# Minibinder design against a DUF86 domain-containing protein

The target is a DUF86 domain-containing protein from Planctomycetota.

Target sequence: MNPEDQIRLRHMLDAAMEIQQYAQSSIRQDLNRDKKLVHSLVRLLEIIGKAASQTSKQLRDNVPSIPWPVLIGMRNRLIHAYFSINLDVVWSTSTEDIPPLIEELSKLFNKHYENNQ

Starting binder sequence: NLNKDEAMRHFERIIALGKELGFDAIPDAMLKLFLENGVEEAPAFMNAAGAAVLSGDEEAGQEIIESLSEEELEELKEVQKQLIEELEKEAQ

Predicted starting complex, target first:
């Protein structure tokens, strides 16, 4: 795994773990009235999408268990209108898509760590 | 109709700026303006207009604009102006 891909994967994992922390302490209705929560989730999801877009094709071909097209298209999935975000997509992505992503990213770092031993 | 013509000129300007700055410039600016303007739910016409801009679909954009009331056109023109202003800053 080249160093630049490792950096991108680290950014994705760190952002995903923050999303999970926010989502675990929240309910869907909180998004309707907590602008800081919405802005935090949207920013973290965008960070994941940007980092995914910057990974090499070689990495993406070798890790098909990660849904690269969905992640890379994150910004367009979140934007609903001029300056409006689809809160249902924010919530479903944060609660349903992020935990499996954390699992897959953690496996990549555990595998890399083992190979360096 | 002057309002419809202006809204169409704004639509065309946004597409031209997107071509100049790159595909990602439009959604980047929309996200930045979302963070400044909040999370209010948008009316259906605004959703459709935004989708037309993001896809670069001028025919869809024209059809939406032709269908809008004067009040809806004034609302659309205001958000178009904000997006144009943001994109023009990136172009400078």
């Amino acid at each position: 795994m080249n160093p630049e891909d490792q950096i991108r994967l680290r950014h994705m994992l760190d952002a995903a773990m923050e999303i999970q922390q926010y989502a675990q302490s929240s309910i869907r209705q909180d998004l309707n009235r907590d602008k800081k929560l919405v802005h935090s989730l949207v920013r973290l999801l965008e960070i994941i999408g940007k980092a995914a877009s910057q990974t090499s094709k070689q990495l993406r071909d070798n890790v098909p268990s990660i849904p690269w097209p969905v992640l890379i298209g994150m910004r367009n999935r979140l934007i609903h209108a001029y300056f409006s975000i689809n809160l249902d997509v924010v919530w479903s992505t944060s609660t349903e898509d992020i935990p499996p992503l954390i699992e897959e990213l953690s496996k990549l770092f555990n595998k890399h760590y083992e190979n360096n031993q | 109709n002057l309002n419809k013509d202006e809204a169409m000129r704004h639509f065309e300007r946004i597409i031209a700026l997107g071509k100049e700055l790159g595909f990602d410039a439009i959604p980047d600016a929309m996200l930045k303006l979302f963070l400044e303007n909040g999370v209010e739910e948008a009316p259906a016409f605004m959703n459709a207009a935004g989708a037309a801009v993001l896809s670069g679909d001028e025919e869809a954009g024209q059809e939406i604009i032709e269908s809008l009331s004067e009040e809806e056109l004034e609302e659309l023109k205001e958000v178009q102006k904000q997006l144009i202003e943001e994109l023009e800053k990136e172009a400078q």

All structures and changes in binding described here are computed predictions, not laboratory measurements.

Design 1. With P27A in binder helix 2 and A49E in helix 3, the binder is predicted to bind better than the starting design. P27 only grazes target R75, N76 and I79, whereas alanine settles against N76. A49 hardly reaches target Y82, but the longer glutamate packs against it and forms a hydrogen bond. That bond is a plausible source of the gain, although either mutation could contribute. This design becomes the reference.

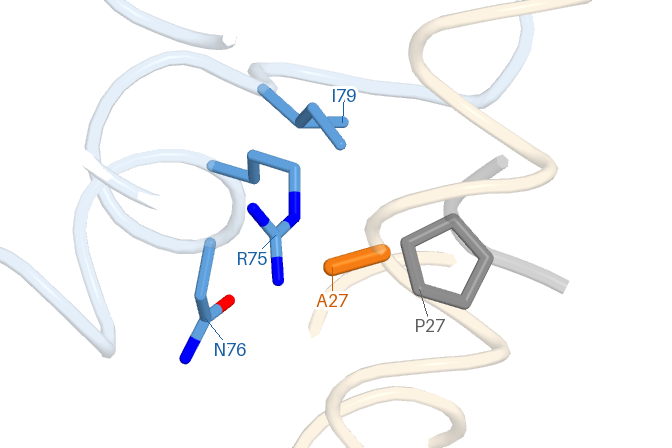
P27A beside target R75, N76 and I79, with the old side chain gray, the new one orange and target residues blue. Throughout, dashed lines are the polar contacts of just the one model drawn; only those that persist from model to model count as bonds in the text.

Design 2. V39P and A42Y both alter the binder loop between helices 2 and 3, and predicted affinity falls sharply. In the reference, V39 rests on target K35 and H39, while A42 has no steady partner. The variant yields no reliable bound structure. Proline may restrict the loop, or tyrosine may be too large for it. Neither is kept.

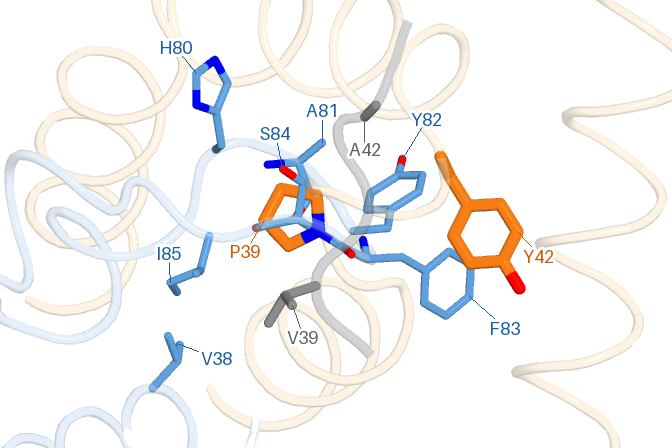
V39P and A42Y overlaid on the reference pose, near target V38 and H80 through I85.

Design 3. Changing three consecutive helix 2 residues, L33K, F34Y and L35N, gives a much poorer predicted binder, with no dependable pose. Binder L33 brushes target F83, F34 lies against target H39, V42, F83 and I85, and L35 covers target H39 and V42. Each replacement adds polarity against a largely hydrophobic surface, a likely mismatch. The reference stays.

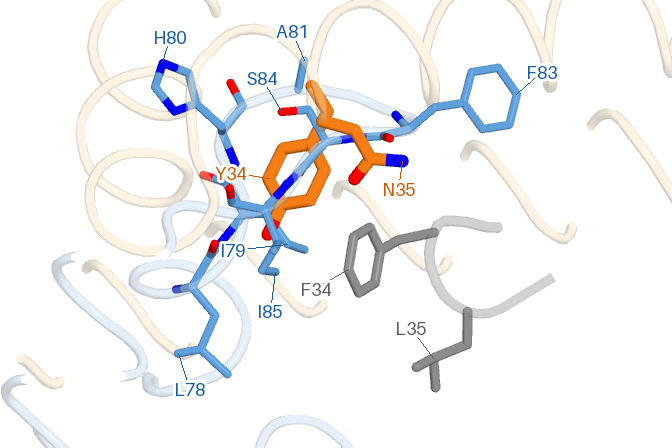
F34Y and L35N overlaid on the reference pose, near target I79, F83 and I85.

Design 4. The binder carrying F34A and E49M is expected to be weaker. A34 keeps target F83 and I85 and adds S84, but no longer reaches H39 or V42. M49 still packs on target Y82, without the hydrogen bond. Other contacts shift too, including a new salt bridge from binder D24 to target R75. Either the missing ring or the missing bond could be responsible, and both mutations are dropped.

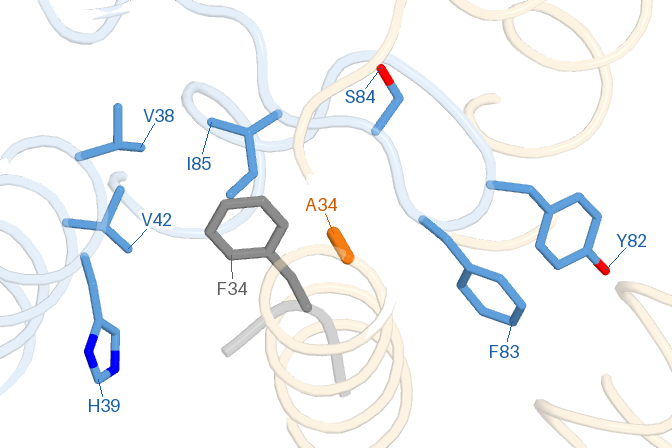
F34A with target H39, V42, F83, S84 and I85.

Design 5. L33E, F34Y and E49Q together are predicted to bind far worse, and the complex cannot be modelled with confidence. The first two put a charge and a hydroxyl near target F83. The third removes the charge from the hydrogen-bond partner of target Y82. F34Y is shared with design 3, which makes it a suspect without proving the case. The reference is unchanged.

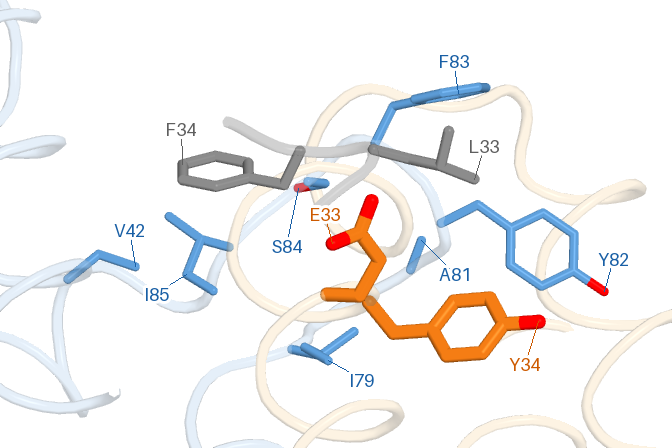
F34Y and L33E overlaid on the reference pose, near target V42, F83 and I85.

Design 6. A27P restores the original proline and E49L puts leucine in helix 3, making a poorer predicted binder. Its pose is uncertain, but the residues replaced are those that touch target N76 and hydrogen-bond to target Y82. Leucine, like methionine in design 4, cannot supply that bond, so both results fit a preference for glutamate here. The pair is discarded.

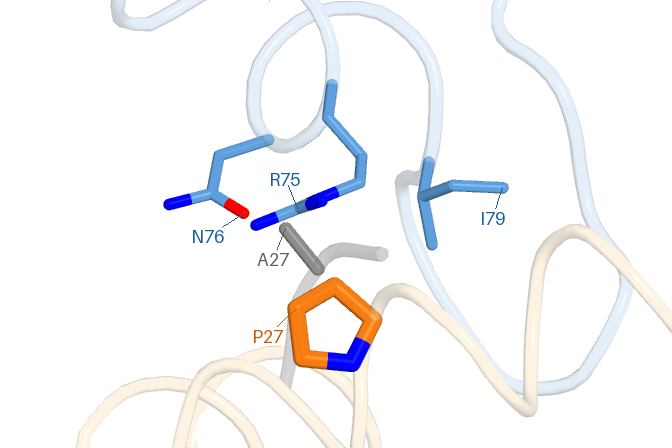
A27P beside target R75, N76 and I79.

Design 7. When F34A is combined with G50T in helix 3 and L83F in helix 5, predicted affinity rises. A34 again sits against target F83, S84 and I85. Binder G50 barely meets target Y82, whereas threonine provides a side chain that packs on target A81. Binder F83 keeps the leucine's contact with target Y82, now with an aromatic ring. Binder I14 also reaches that tyrosine, and the salt bridge from binder D24 to target R75 reappears. Since F34A occurs in design 4 too, its effect may depend on its companions. All three mutations enter the reference.

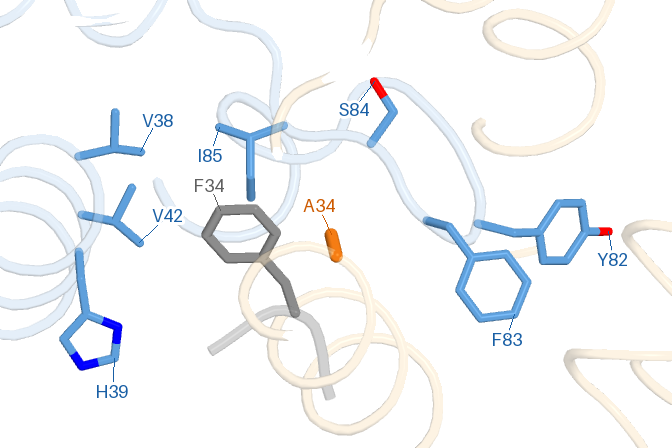
F34A among target H39, V42, F83, S84 and I85.

Design 8. With L33V and L35E in helix 2, the design is expected to be a weaker binder. V33 still touches target F83. L35 packs on target H39, V42 and I85, but glutamate keeps only H39, adding a hydrogen bond involving backbone. Binder T50 gains a bond to the backbone of target Y82, while binder I14, D28 and L31 each lose packing. The new bonds apparently do not make up for the lost hydrophobic contact, and the reference stands.

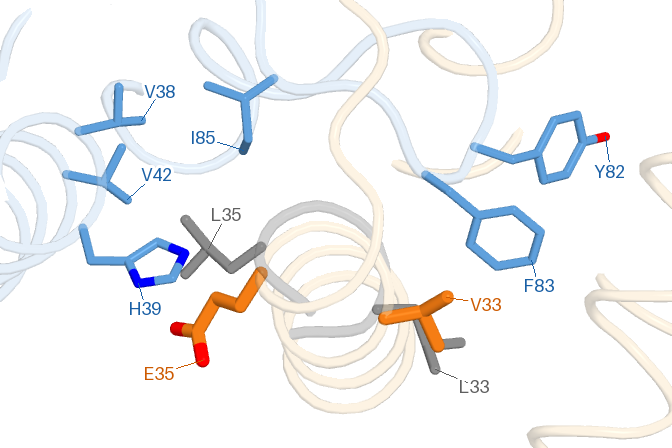
L35E and L33V with target H39, V42, F83 and I85.

Design 9. M30I in helix 2 and E41D in the loop leave predicted affinity about the same. Isoleucine packs on target I79 and Y82 as methionine does, suggesting that either hydrophobic shape serves. E41 has no steady contact, and aspartate only skims target H80 and S84. Neither mutation is carried forward.

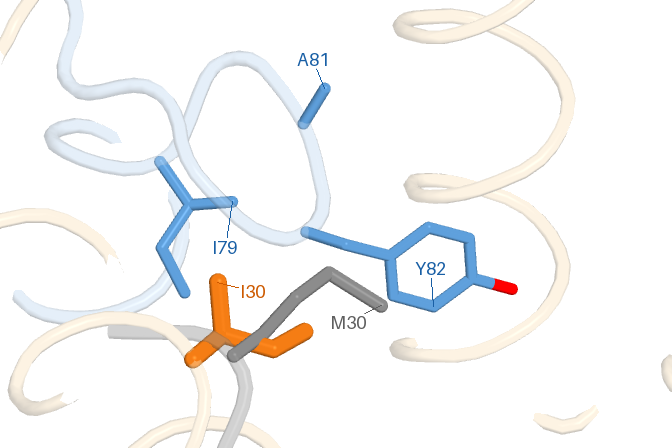
M30I beside target I79, A81 and Y82.

Design 10. D24N in helix 2 and A42Q in the loop produce a much poorer predicted binder that has no convincing pose. Neutral asparagine cannot preserve the salt bridge from D24 to target R75. A42 now makes a backbone hydrogen bond to target H80, and a larger side chain may hinder that close approach, as tyrosine might in design 2. Both are set aside.

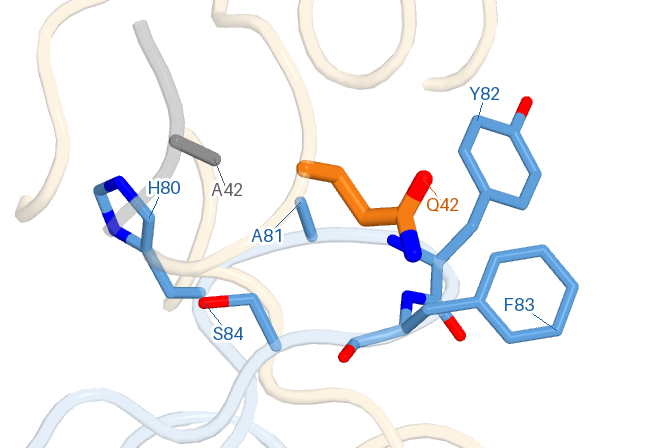
A42Q overlaid on the reference pose, near target H80 through S84.

Design 11. Two helix 3 mutations, M46G and T50Y, are predicted to bind far worse together, with no reliable placement on the target. Binder M46 packs on target A81 and Y82, and T50 on A81. Glycine removes a side chain and tends to destabilize helices, while tyrosine may overfill the threonine's space. The reference holds.

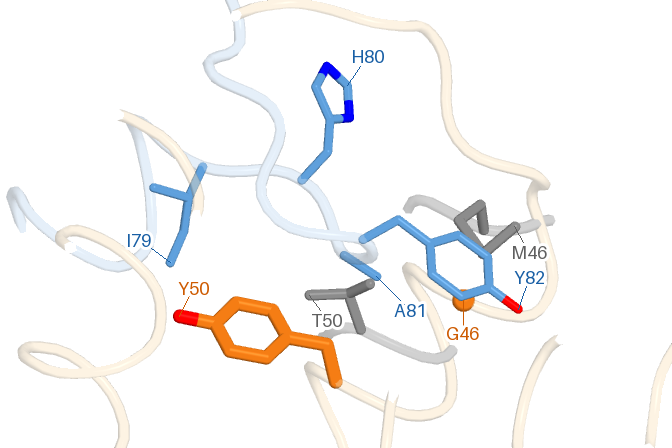
T50Y and M46G near target I79, H80, A81 and Y82.

Design 12. Predicted affinity falls steeply with binder mutations A34L and F83V, and the pose becomes uncertain. A34 lies against target F83, S84 and I85. Leucine might fit poorly there, though bulk alone is an inadequate explanation because earlier references accommodate phenylalanine. Valine at binder position 83 may be too short to reach target Y82. Neither is adopted.

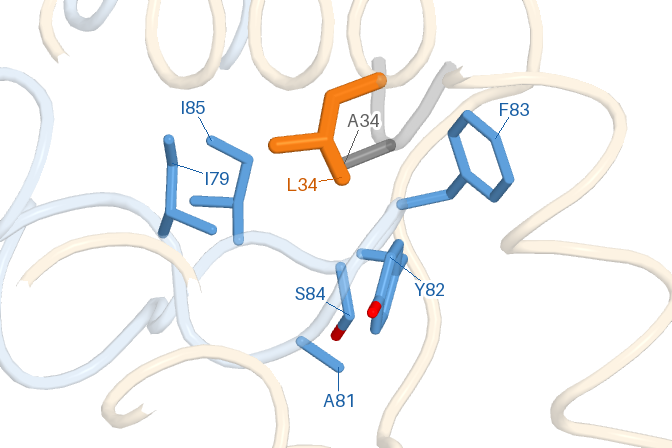
A34L beside target F83, S84 and I85.

Design 13. Combining D28I in helix 2 with N47V and L54V in helix 3 is expected to give a far weaker binder. No trustworthy complex emerges. D28 sits near the like charge of target E46 but forms a salt bridge with target R75, and isoleucine would remove both interactions. Valine cannot replace the side-chain hydrogen bonding of N47 with target H80, and it shortens L54, which covers target N76 and I79. The reference is retained.

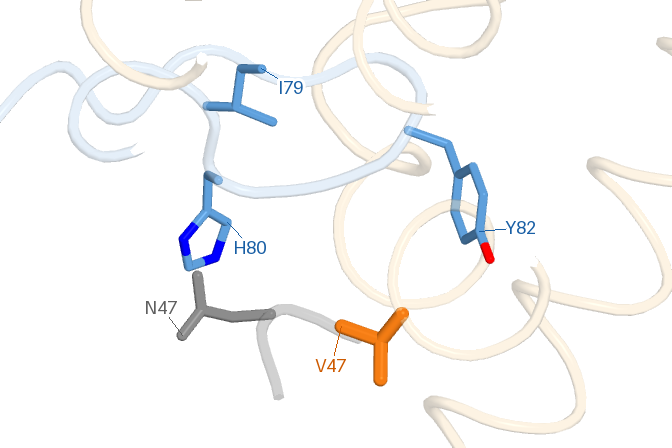
N47V overlaid on the reference pose, near target I79, H80 and Y82.

Design 14. With D24L and L35I in helix 2, the binder is predicted to bind much worse and lacks a dependable pose. As in design 10, binder position 24 loses the charge that pairs with target R75, strengthening the inference that this salt bridge matters. Isoleucine also changes the shape presented to target H39, V42 and I85. Both mutations are dropped.

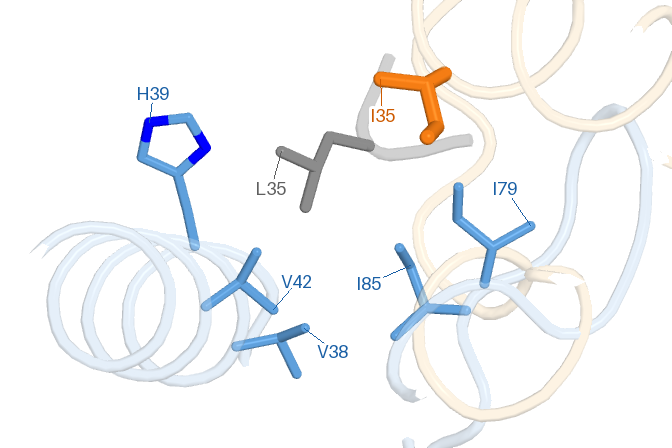
L35I overlaid on the reference pose, near target H39, V42 and I85.

Design 15. L31I in helix 2 and V39Q in the loop make a better predicted binder. I31 keeps the leucine's contacts with target E46, R75 and I79, and trades V42 for I85. Q39 packs on target I85 and L87, just as valine does in the reference. Binder L35 loses target V42, and binder N37 loses target F83. These contacts do not clearly explain the improvement. This design is the new reference.

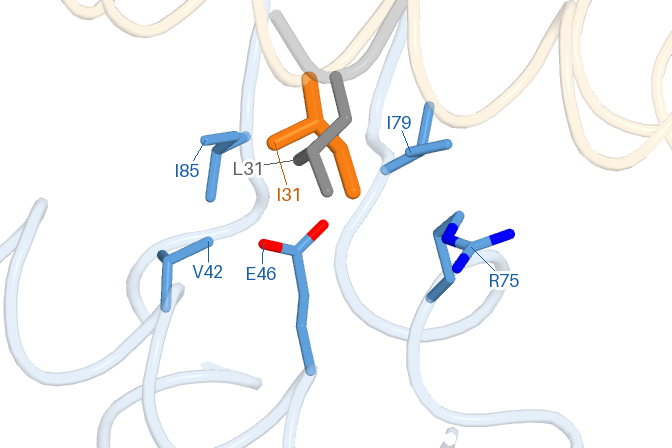
L31I with target V42, E46, R75, I79 and I85.

Design 16. L33V, N47A and L54D together send predicted affinity far down, leaving no credible pose. V33 keeps its contact with target F83 in design 8, so the two helix 3 changes look more suspect. Alanine removes the amide that bonds to target H80, and aspartate brings a charge to where leucine packs on target N76 and I79. The reference stays.

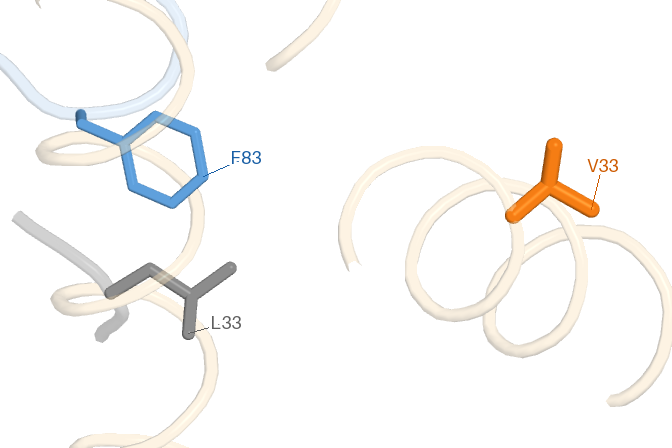
L33V overlaid on the reference pose, beside target F83.

Design 17. The binder with L35I and Q39L is expected to be weaker. I35 retains the contact with target H39. Leucine at binder position 39 keeps target I85 but exchanges L87 for V38. Losing L87 may matter, although L35I also appears in design 14 and could share the blame. Neither mutation is kept.

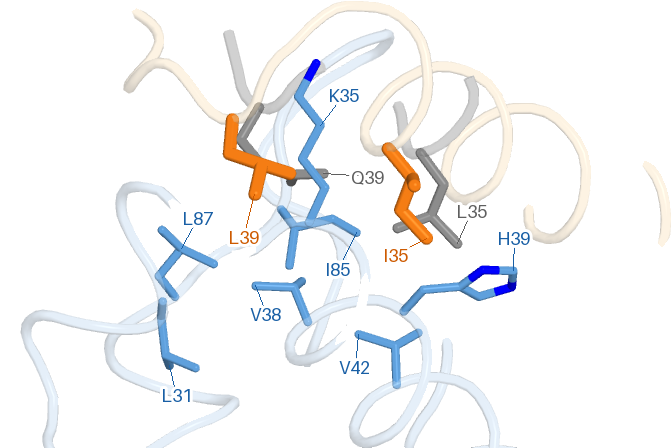
Q39L and L35I with target V38, H39, I85 and L87.

Design 15 is the best overall, a far better predicted binder than the start, with a confidently modelled interface. It carries P27A, L31I, F34A, V39Q, A49E, G50T and L83F.

Final binder sequence: NLNKDEAMRHFERIIALGKELGFDAIADAMIKLALENGQEEAPAFMNAETAAVLSGDEEAGQEIIESLSEEELEELKEVQKQFIEELEKEAQ

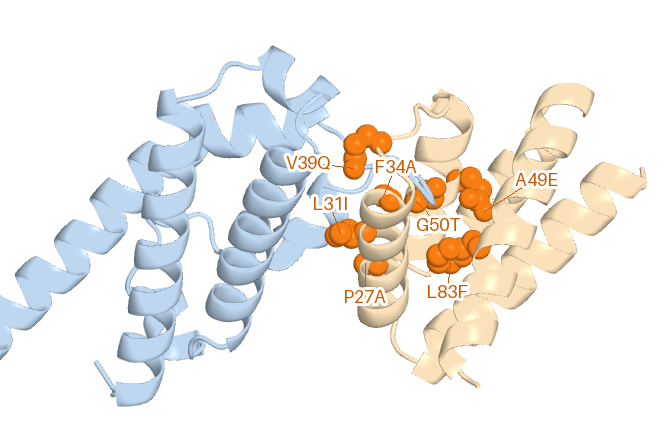
The final complex, with the target pale blue, the binder pale orange and side chains that differ from the start as orange spheres.

The predictions favor a binder that wraps the target loop from I79 to I85, although every design changes several residues, so individual preferences remain inferences. Target Y82 is central, with hydrophobic packing from binder I14, M30, M46, V79 and F83 and a hydrogen bond from binder E49. Target F83 and I85 suit the nonpolar face of helix 2, including binder I31, L33 and A34. Alongside these, binder L35 covers target H39, Q39 reaches target I85 and L87, T50 meets target A81, and L54 covers target N76 and I79.

The favored polar anchors are acidic binder residues at 24 and 28 for target R75, and binder N47 and the backbone at a small A42 for target H80. The predictions argue against removing these anchors, placing charge or added polarity on the helix 2 face at binder positions 33 to 35, enlarging binder positions 42 or 50, and trimming the hydrophobic side chains around target Y82.